# Refining a minibinder against peptidase M15

The target is peptidase M15 from Pseudomonadota.

Target sequence: MSEHFQPKEFASKDGKPSPYPLVVQQGLYDLLEMLRAKFGKAIYINSGYRSPEHNAAVGGVKNSYHVQGMAADIRPRHGKDFEKELGRLKIIANKECPGGVGFYKNFVHVDFGPYRRWNG

Starting minibinder: SKKRVGRLARRAFRSSSRSGRMAEAGLHKTKAFKRVLKRTKRLIKKLKKKAGGRYKAVIKFMEKRYNKYLRLSKQ

Co-folded model of the target and the binder:
Amino acid sequence: MSEHFQPKEFASKDGKPSPYPLVVQQGLYDLLEMLRAKFGKAIYINSGYRSPEHNAAVGGVKNSYHVQGMAADIRPRHGKDFEKELGRLKIIANKECPGGVGFYKNFVHVDFGPYRRWNG
Amino acid sequence: SKKRVGRLARRAFRSSSRSGRMAEAGLHKTKAFKRVLKRTKRLIKKLKKKAGGRYKAVIKFMEKRYNKYLRLSKQ
């Protein structure tokens, strides 16, 4: 865990138990804390760890970094400033994330796998 | 290239994270921990040289951690 992120925030959305100390890697907590420090506001996790079953159900690729506990889909707080703050978060992730960054309409994917940038 | 600097950033970040895991496990006095810190410092230095203005916040994060763990290793 970390200062601003609790293990339950990364739990698989299918309701299955997440053995979060074993599957959510410390590198992901470190990545999100670094991004939060630069962003200066709360970061919300749309999707963190995915069980293999849940990952398949949402169309994720086999061996997704979400299945490995290395990725999170993140966003700013919902509200009137959402689009502006999402844009700012995407710029920060693009400049600072040492792994993959995916730019989606309503969130940004970050991971600490190989360096990659893509539009979703 | 951006990919080459990105690979360097990833290596530095993973080495920094490893030092965090080792410190949390109480290993901060070991030769292995000191080797990880030395590797992390070297990778951060190389990244700063090549980053071209990118990775400033992640470098700051890793440097703060490095300094903390260097102190812990010497206590």

All structures and outcomes here are computed, with each effect judged at a predicted interface rather than measured.

## The binder's loop and its neighbors

The first step is p.Glu24Asn/p.Tyr55Ile, and its predicted effect, in two words, is much worse. In the starting design, our reference, the binder's Glu24 in helix 1 only grazes the target's Gln26. The binder's loop residue Tyr55 does more, resting against target Glu96 and sharing a backbone hydrogen bond with target Lys95. The variant cannot be placed reliably. Isoleucine branches close to the backbone and might distort this loop, but the two substitutions cannot be judged separately.

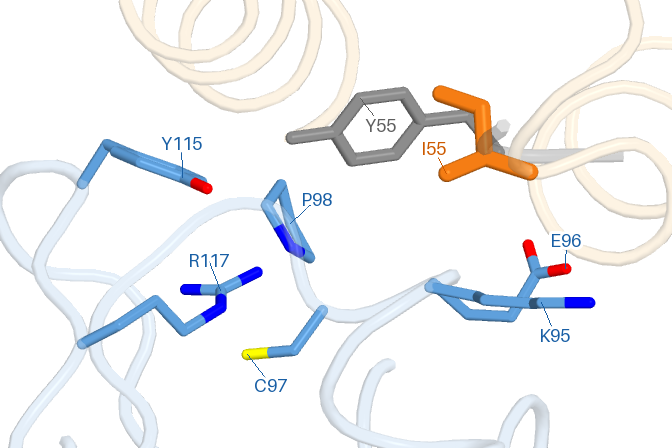
Substitution p.Tyr55Ile, laid onto the earlier pose near target Lys95, Glu96 and Pro98, with the old side chain gray, the new one orange and target residues blue. Each close-up shows one of several predicted models, with close polar atoms joined by dashes; the discussion ignores those that don't recur across predictions.

A quick look at p.Tyr55Lys/p.Phe61Lys suggests that it badly hurts predicted binding. Besides Tyr55, the binder gives up Phe61, a helix 3 ring lying across the target's Asp30, Glu33 and Met34. No dependable pose emerges. Lysine might seem suited to such acidic surroundings, but a flexible, charged chain probably replaces a broad aromatic surface poorly.

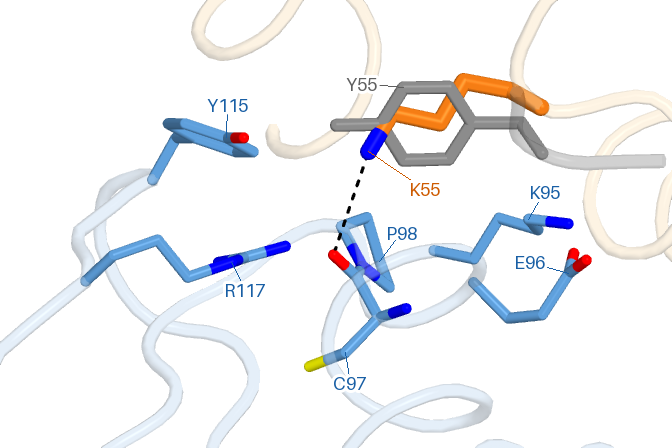
Substitution p.Tyr55Lys beside target Lys95, Glu96 and Pro98.

If the binder acquires p.Arg54Lys/p.Ala57Pro, the complex is expected to be far less stable. In the reference, the binder's loop residue Arg54 hydrogen-bonds to target Tyr115 and the backbone of target Asn94. Binder Ala57, early in helix 3, touches target Lys38 and Glu96, bonding to the latter through its backbone. The variant's position is uncertain. Proline has no amide hydrogen to donate, which could break that bond, although the lysine may also contribute.

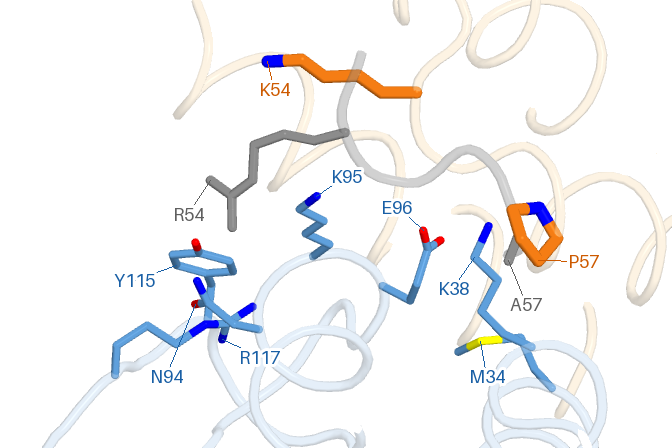
Substitutions p.Arg54Lys/p.Ala57Pro with target Lys38, Asn94, Glu96 and Tyr115.

For p.Arg54Met/p.Tyr55Asp, the predicted verdict is much worse, with no trustworthy placement. Methionine removes a positive charge near the target's Arg117, but cannot reproduce arginine's side-chain hydrogen bonds. Aspartate brings a negative charge to where the binder's tyrosine meets target Glu96, so repulsion is one possible cause. The starting design remains the reference.

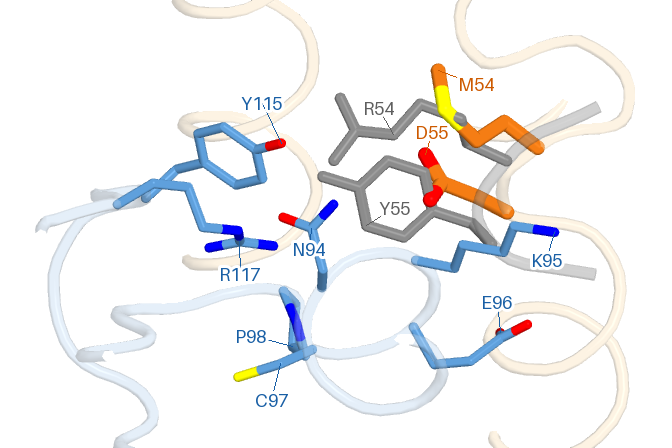
Substitutions p.Arg54Met/p.Tyr55Asp near target Asn94, Glu96, Tyr115 and Arg117.

## Around the target's Asp30 and Gln26

On a quick reading, p.Phe13Asn severely weakens predicted binding. The binder's Phe13 projects from helix 1 onto the target's Gly27, Asp30, Leu31, Pro98 and Phe112, a largely nonpolar patch where helix meets loops. With a small, polar asparagine there, the binder finds no convincing pose. Because this substitution comes alone, it points to the ring as an anchor.

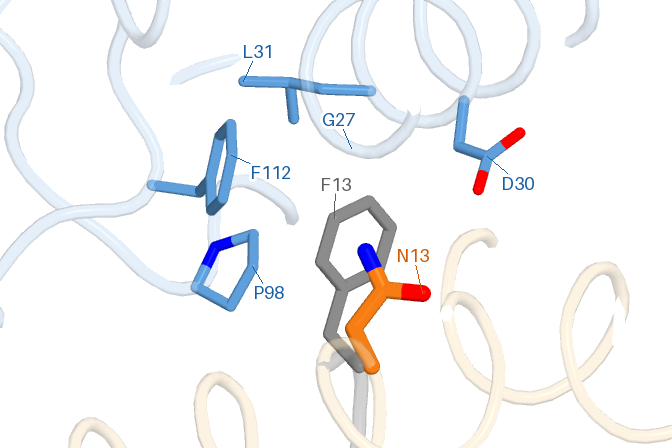
Substitution p.Phe13Asn, laid onto the earlier pose among target Gly27, Asp30, Leu31, Pro98 and Phe112.

Should the binder take on p.Arg65Tyr, the modelled complex becomes far less stable. Arg65, in the binder's helix 3, forms a salt bridge with target Asp30, while the tyrosine variant has no reliable placement. Both charge and shape change, so the bridge need not be the reason. A bulky, rigid ring may simply fit badly here.

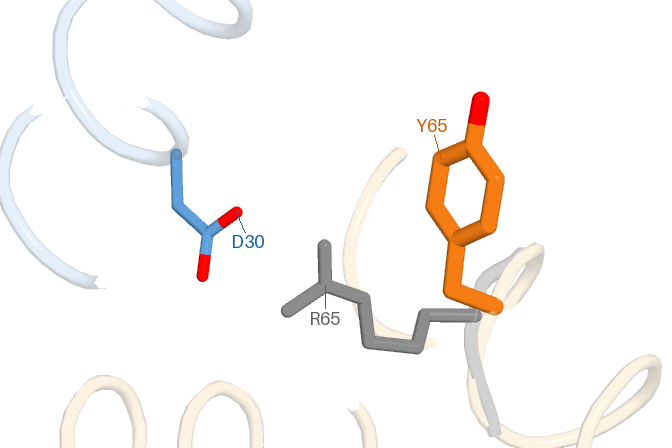
Substitution p.Arg65Tyr, laid onto the earlier pose beside target Asp30.

In a word, p.Arg21Gln is predicted to be neutral. Glutamine at this helix 1 position leans on the target's Gln26 just as arginine does, suggesting that the contact needs no positive charge. Elsewhere, binder Arg54 loses its hydrogen bond to target Tyr115 at no evident cost. The reference is unchanged.

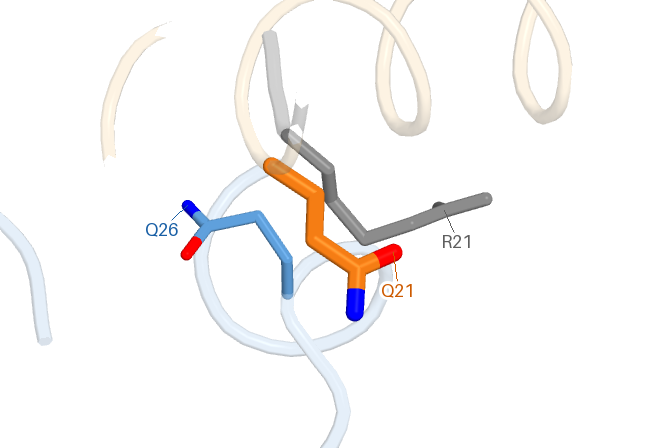
Substitution p.Arg21Gln next to target Gln26.

## Along the binder's first helix

At first glance, p.Gly6Ala helps predicted binding. The binder's Gly6 only skims the target's Pro98 and Tyr115, whereas alanine sets a methyl group against Tyr115. Alanine also favors helices more than glycine does, so both packing and a steadier helix 1 may contribute. Other contacts shift: binder Arg10 reaches target Pro114, and binder Tyr55 takes up contact with target Pro98 as binder Ala9 loses it. Binder Arg54 releases its hydrogen bonds to target Asn94 and Tyr115, which therefore look dispensable. This variant becomes the reference.

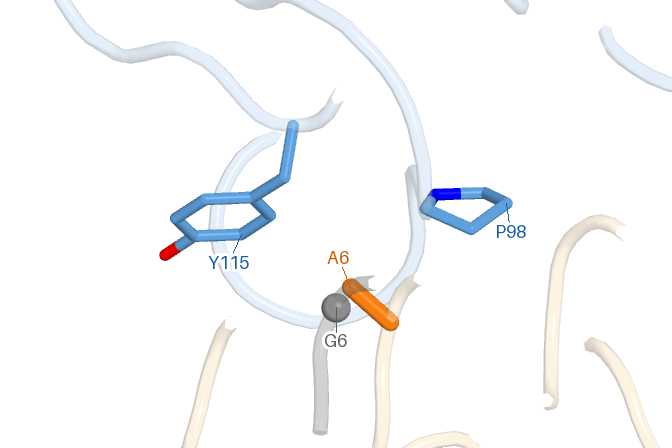
Substitution p.Gly6Ala beside target Pro98 and Tyr115.

Assuming the binder gains p.Arg10Trp, the complex is predicted to be less stable. In the reference, binder Arg10 lies along the target's Pro98, Gly113 and Pro114, hydrogen-bonding to the backbone of the first two. Tryptophan still touches those two and bonds to Gly113, but loses the Pro98 bond and the Pro114 contact. A long, flexible side chain with several donors seems to follow these loops better than a rigid ring.

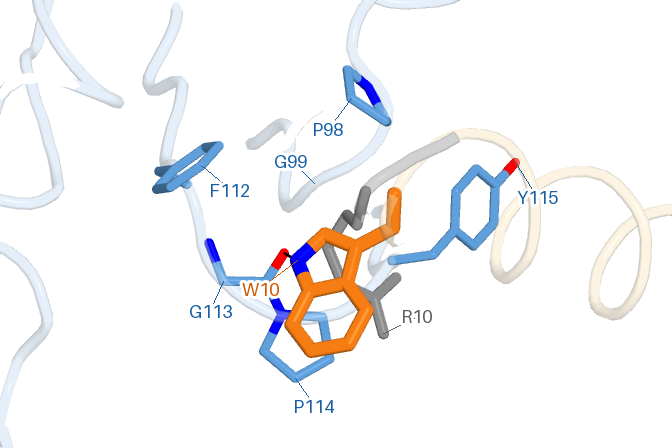
Substitution p.Arg10Trp against target Pro98, Gly113 and Pro114.

The one-word prediction for p.Glu24Ser/p.Ala25Leu is better. Neither of these helix 1 positions holds a lasting contact with the target, before or after, so the contacts do not explain the gain. An effect on the binder's own fold is possible, and neither substitution can claim the credit alone. Both join Ala6 in the reference.

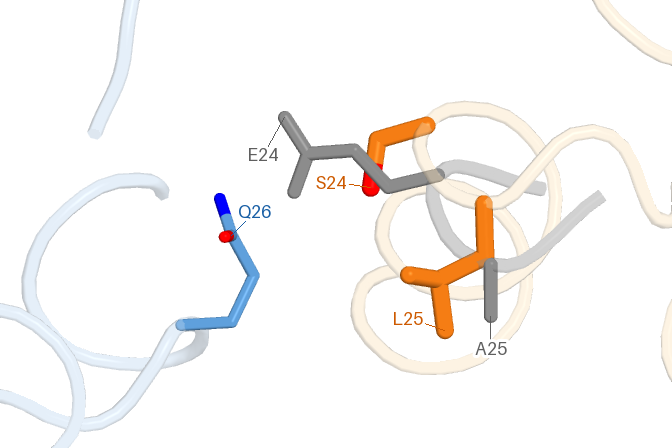
Substitutions p.Glu24Ser/p.Ala25Leu with target Gln26.

## The third helix and the target's Met34

A brief check of p.Ala57His finds predicted binding about unchanged. Histidine preserves the binder alanine's contacts with target Lys38 and Glu96, including the backbone bond to Glu96. It also reaches target Met34 and Ala37 and hydrogen-bonds to the backbone of Met34 and Lys38. More contacts do not guarantee an advantage, perhaps because burying a polar ring costs as much as it returns. The reference keeps Ala57.

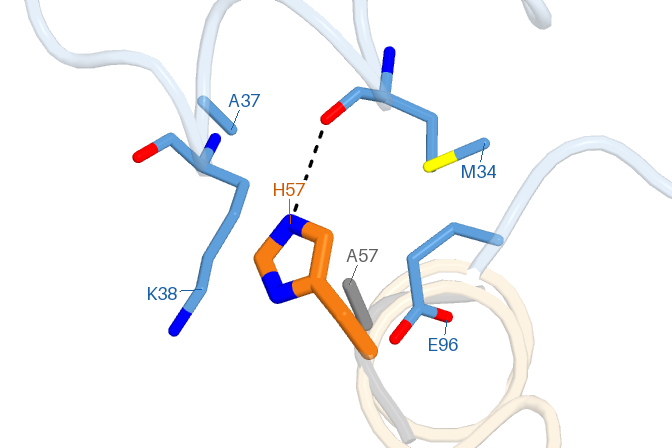
Substitution p.Ala57His among target Met34, Ala37, Lys38 and Glu96.

With p.Phe61His in the binder, the complex is expected to lose stability. Histidine stays against the target's Glu33 and Met34 but no longer meets Asp30. The smaller, more polar ring probably covers this face of the target's helix less well, and Phe61 is retained.

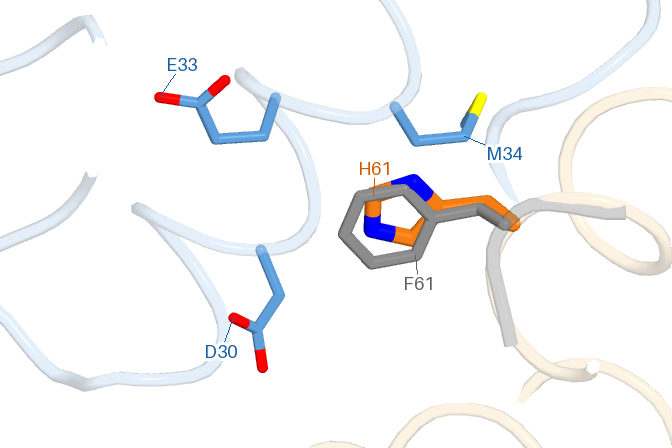
Substitution p.Phe61His facing target Asp30, Glu33 and Met34.

## Both helices, from center to rim

Summed up in a word, p.Arg10Asp is predicted to be worse. The binder's arginine bonds to the backbone of target Pro98 and rests along Pro98, Gly113 and Pro114. Aspartate merely brushes target Pro98, Phe112 and Gly113, and binder Arg14 also loses contact with Phe112. Short and negatively charged, aspartate cannot donate hydrogen bonds to backbone carbonyls. As with tryptophan, the result suggests that this site rewards flexible reach combined with donors.

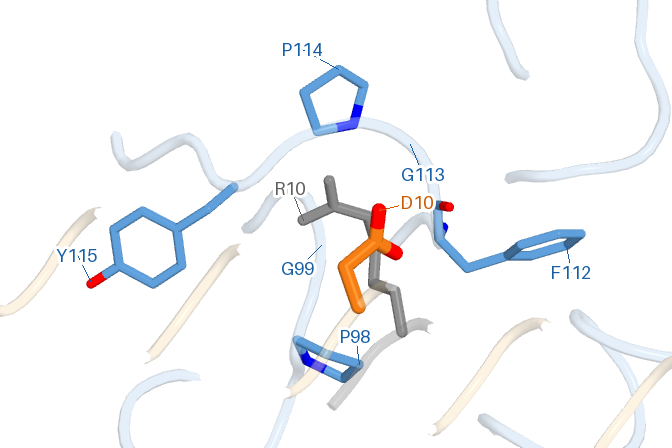
Substitution p.Arg10Asp near target Pro98, Phe112, Gly113 and Pro114.

A quick assessment of p.Ala9Met/p.Arg21Tyr shows a large loss in predicted binding. Methionine turns the binder's faint contact between Ala9 and target Pro98 into firm packing. Tyrosine trades Arg21's light touch on target Gln26 for contact with target Leu22 and Val23. These added contacts do not account for the loss. Either larger shape might strain the seating of helix 1, but the step cannot say which.

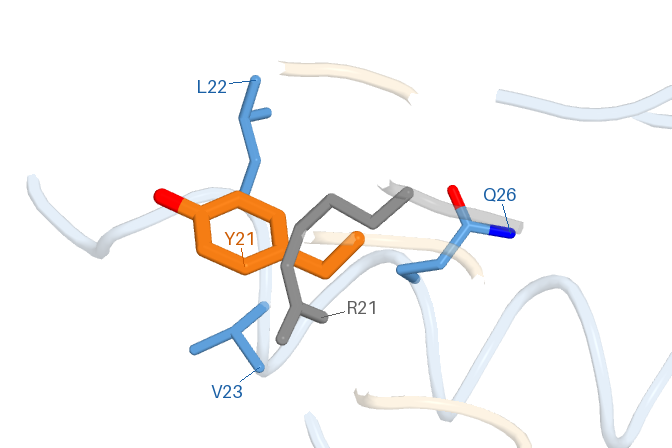
Substitution p.Arg21Tyr near target Leu22, Val23 and Gln26.

If the binder carries p.Phe13Ser, the computed complex is far less stable. The reference's phenylalanine sits against target Asp30, Leu31 and Phe112. With serine, the binder settles in a different pose, where residue 13 touches target Met34 and bonds to the backbone of target Glu96. That bond belongs to another arrangement and does not make up for the missing ring. Like asparagine, serine seems too small and polar to hold the original site.

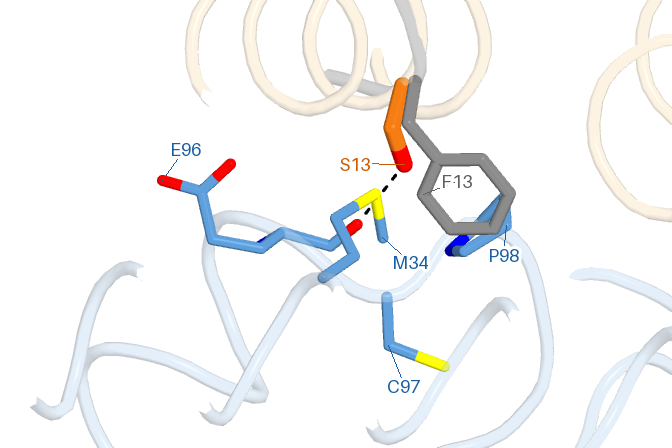
Substitution p.Phe13Ser, with the old binder laid onto the new pose near target Met34, Glu96 and Pro98.

The short verdict on p.Arg21Lys is neutral, as predictions go. Lysine rests on the target's Gln26, which the reference's arginine only grazes. Together with the glutamine result, this suggests a peripheral position that accepts various flexible, polar side chains. Arg21 stays.

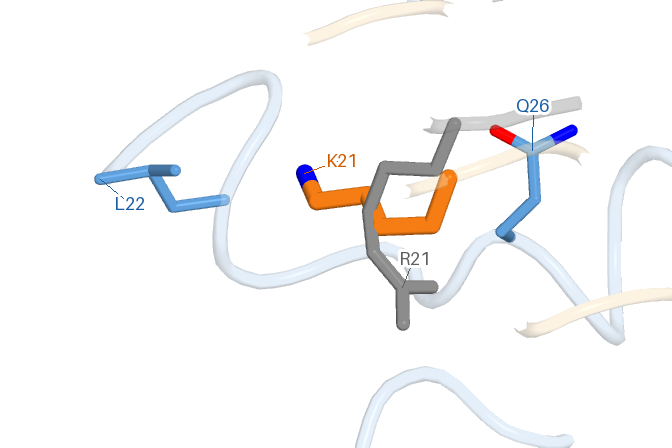
Substitution p.Arg21Lys beside target Leu22 and Gln26.

On a quick pass, p.Phe13Ile/p.Val58Arg appears to damage predicted binding severely. Isoleucine keeps binder position 13 hydrophobic but lacks the flat ring that covers target Leu31 and Phe112. Arginine puts a long, charged chain in place of Val58, which nestles against target Met34 and Glu96 from helix 3 and bonds to Glu96 through its backbone. No credible pose results. Either substitution could be responsible, so isoleucine's own suitability stays unknown.

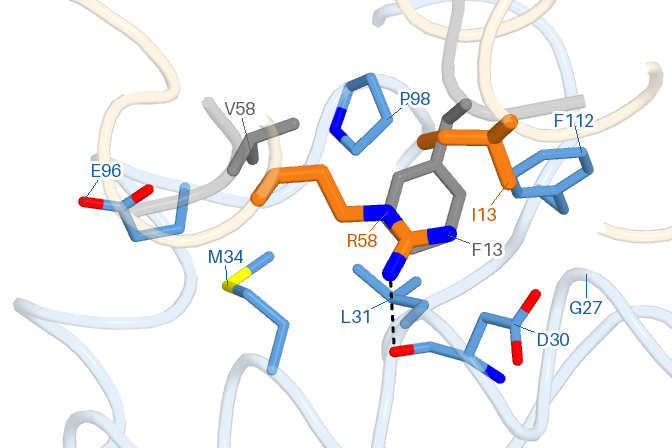
Substitutions p.Phe13Ile/p.Val58Arg with target Leu31, Met34, Glu96 and Phe112.

Supposing the binder acquires p.Arg65Gln, the complex is predicted to be more stable. The salt bridge to target Asp30 disappears, and glutamine makes no persistent contact in its place. Binder Ser17 also loses its hydrogen bond to Asp30, and binder Arg14 leaves target Phe112, so the contacts do not explain the improvement. One possibility is that a neutral, helix-friendly residue eases repulsion in this very basic binder. The result also suggests that tyrosine's trouble here is more than a lost bridge. Gln65 enters the reference.

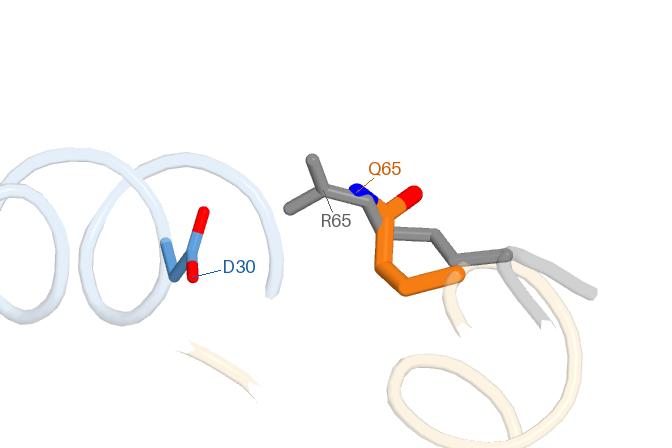
Substitution p.Arg65Gln with target Asp30.

In a word, the prediction for p.Val58Phe is worse. Phenylalanine keeps valine's contact with target Met34 and its backbone bond to target Glu96, and extends to target Pro98. Binder Tyr55 also gains Pro98, and binder Ser17 regains its bond to target Asp30. However, binder Phe13 loses Pro98, and binder Lys56 loses its backbone bond to Glu96. The larger ring may crowd the center and displace more useful interactions, so Val58 stays.

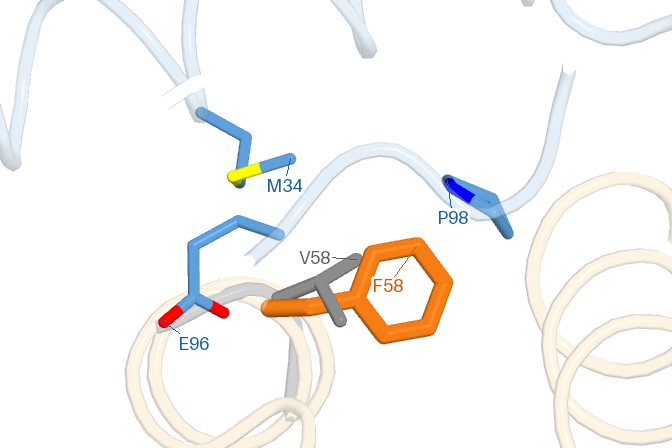
Substitution p.Val58Phe among target Met34, Glu96 and Pro98.

## What the target wants from a binder

The best design carries p.Gly6Ala/p.Glu24Ser/p.Ala25Leu/p.Arg65Gln. It is predicted to bind far better than the starting design, with a confidently modelled interface.

Final minibinder: SKKRVARLARRAFRSSSRSGRMASLGLHKTKAFKRVLKRTKRLIKKLKKKAGGRYKAVIKFMEKQYNKYLRLSKQ

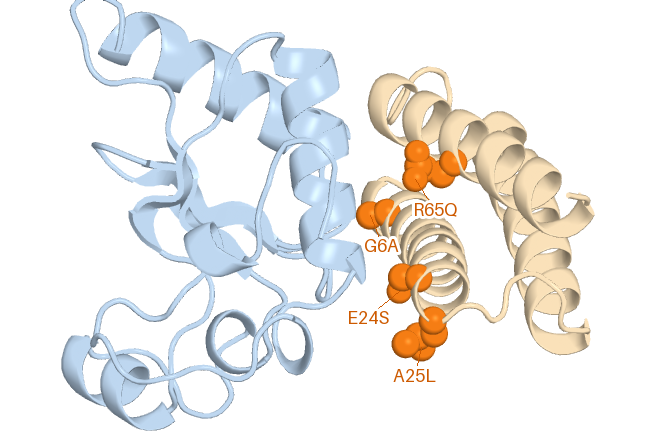
The whole final complex, with the target pale blue, the binder pale orange and the side chains that differ from the start as orange spheres.

On the binder's helix 1, the predictions favor phenylalanine at position 13, covering the target's patch around Leu31, Pro98 and Phe112. They favor arginine at 10, bonding to the backbone of target Phe112 and Gly113, and alanine over glycine at 6, against target Tyr115. Binder position 21 accepts arginine, lysine or glutamine, while Ser24 and Leu25 help as a pair without steady target contact.

Along the binder's loop and helix 3, the favored arrangement has the backbone of Lys56, Ala57 and Val58 bonding to target Glu96, with binder Tyr55 alongside. A compact valine at 58 and phenylalanine at 61 cover target Met34, and glutamine is preferred at 65.

The predictions argue against small polar residues at binder position 13, tryptophan or aspartate at 10, histidine at 61, and bulky rings at 58 or 65. Replacing Tyr55 or putting proline at 57 also looks risky, although those changes appear only in pairs. Overall, they favor preserving the aromatic anchors and the backbone bonds to the target's Glu96 over adding contacts for their own sake.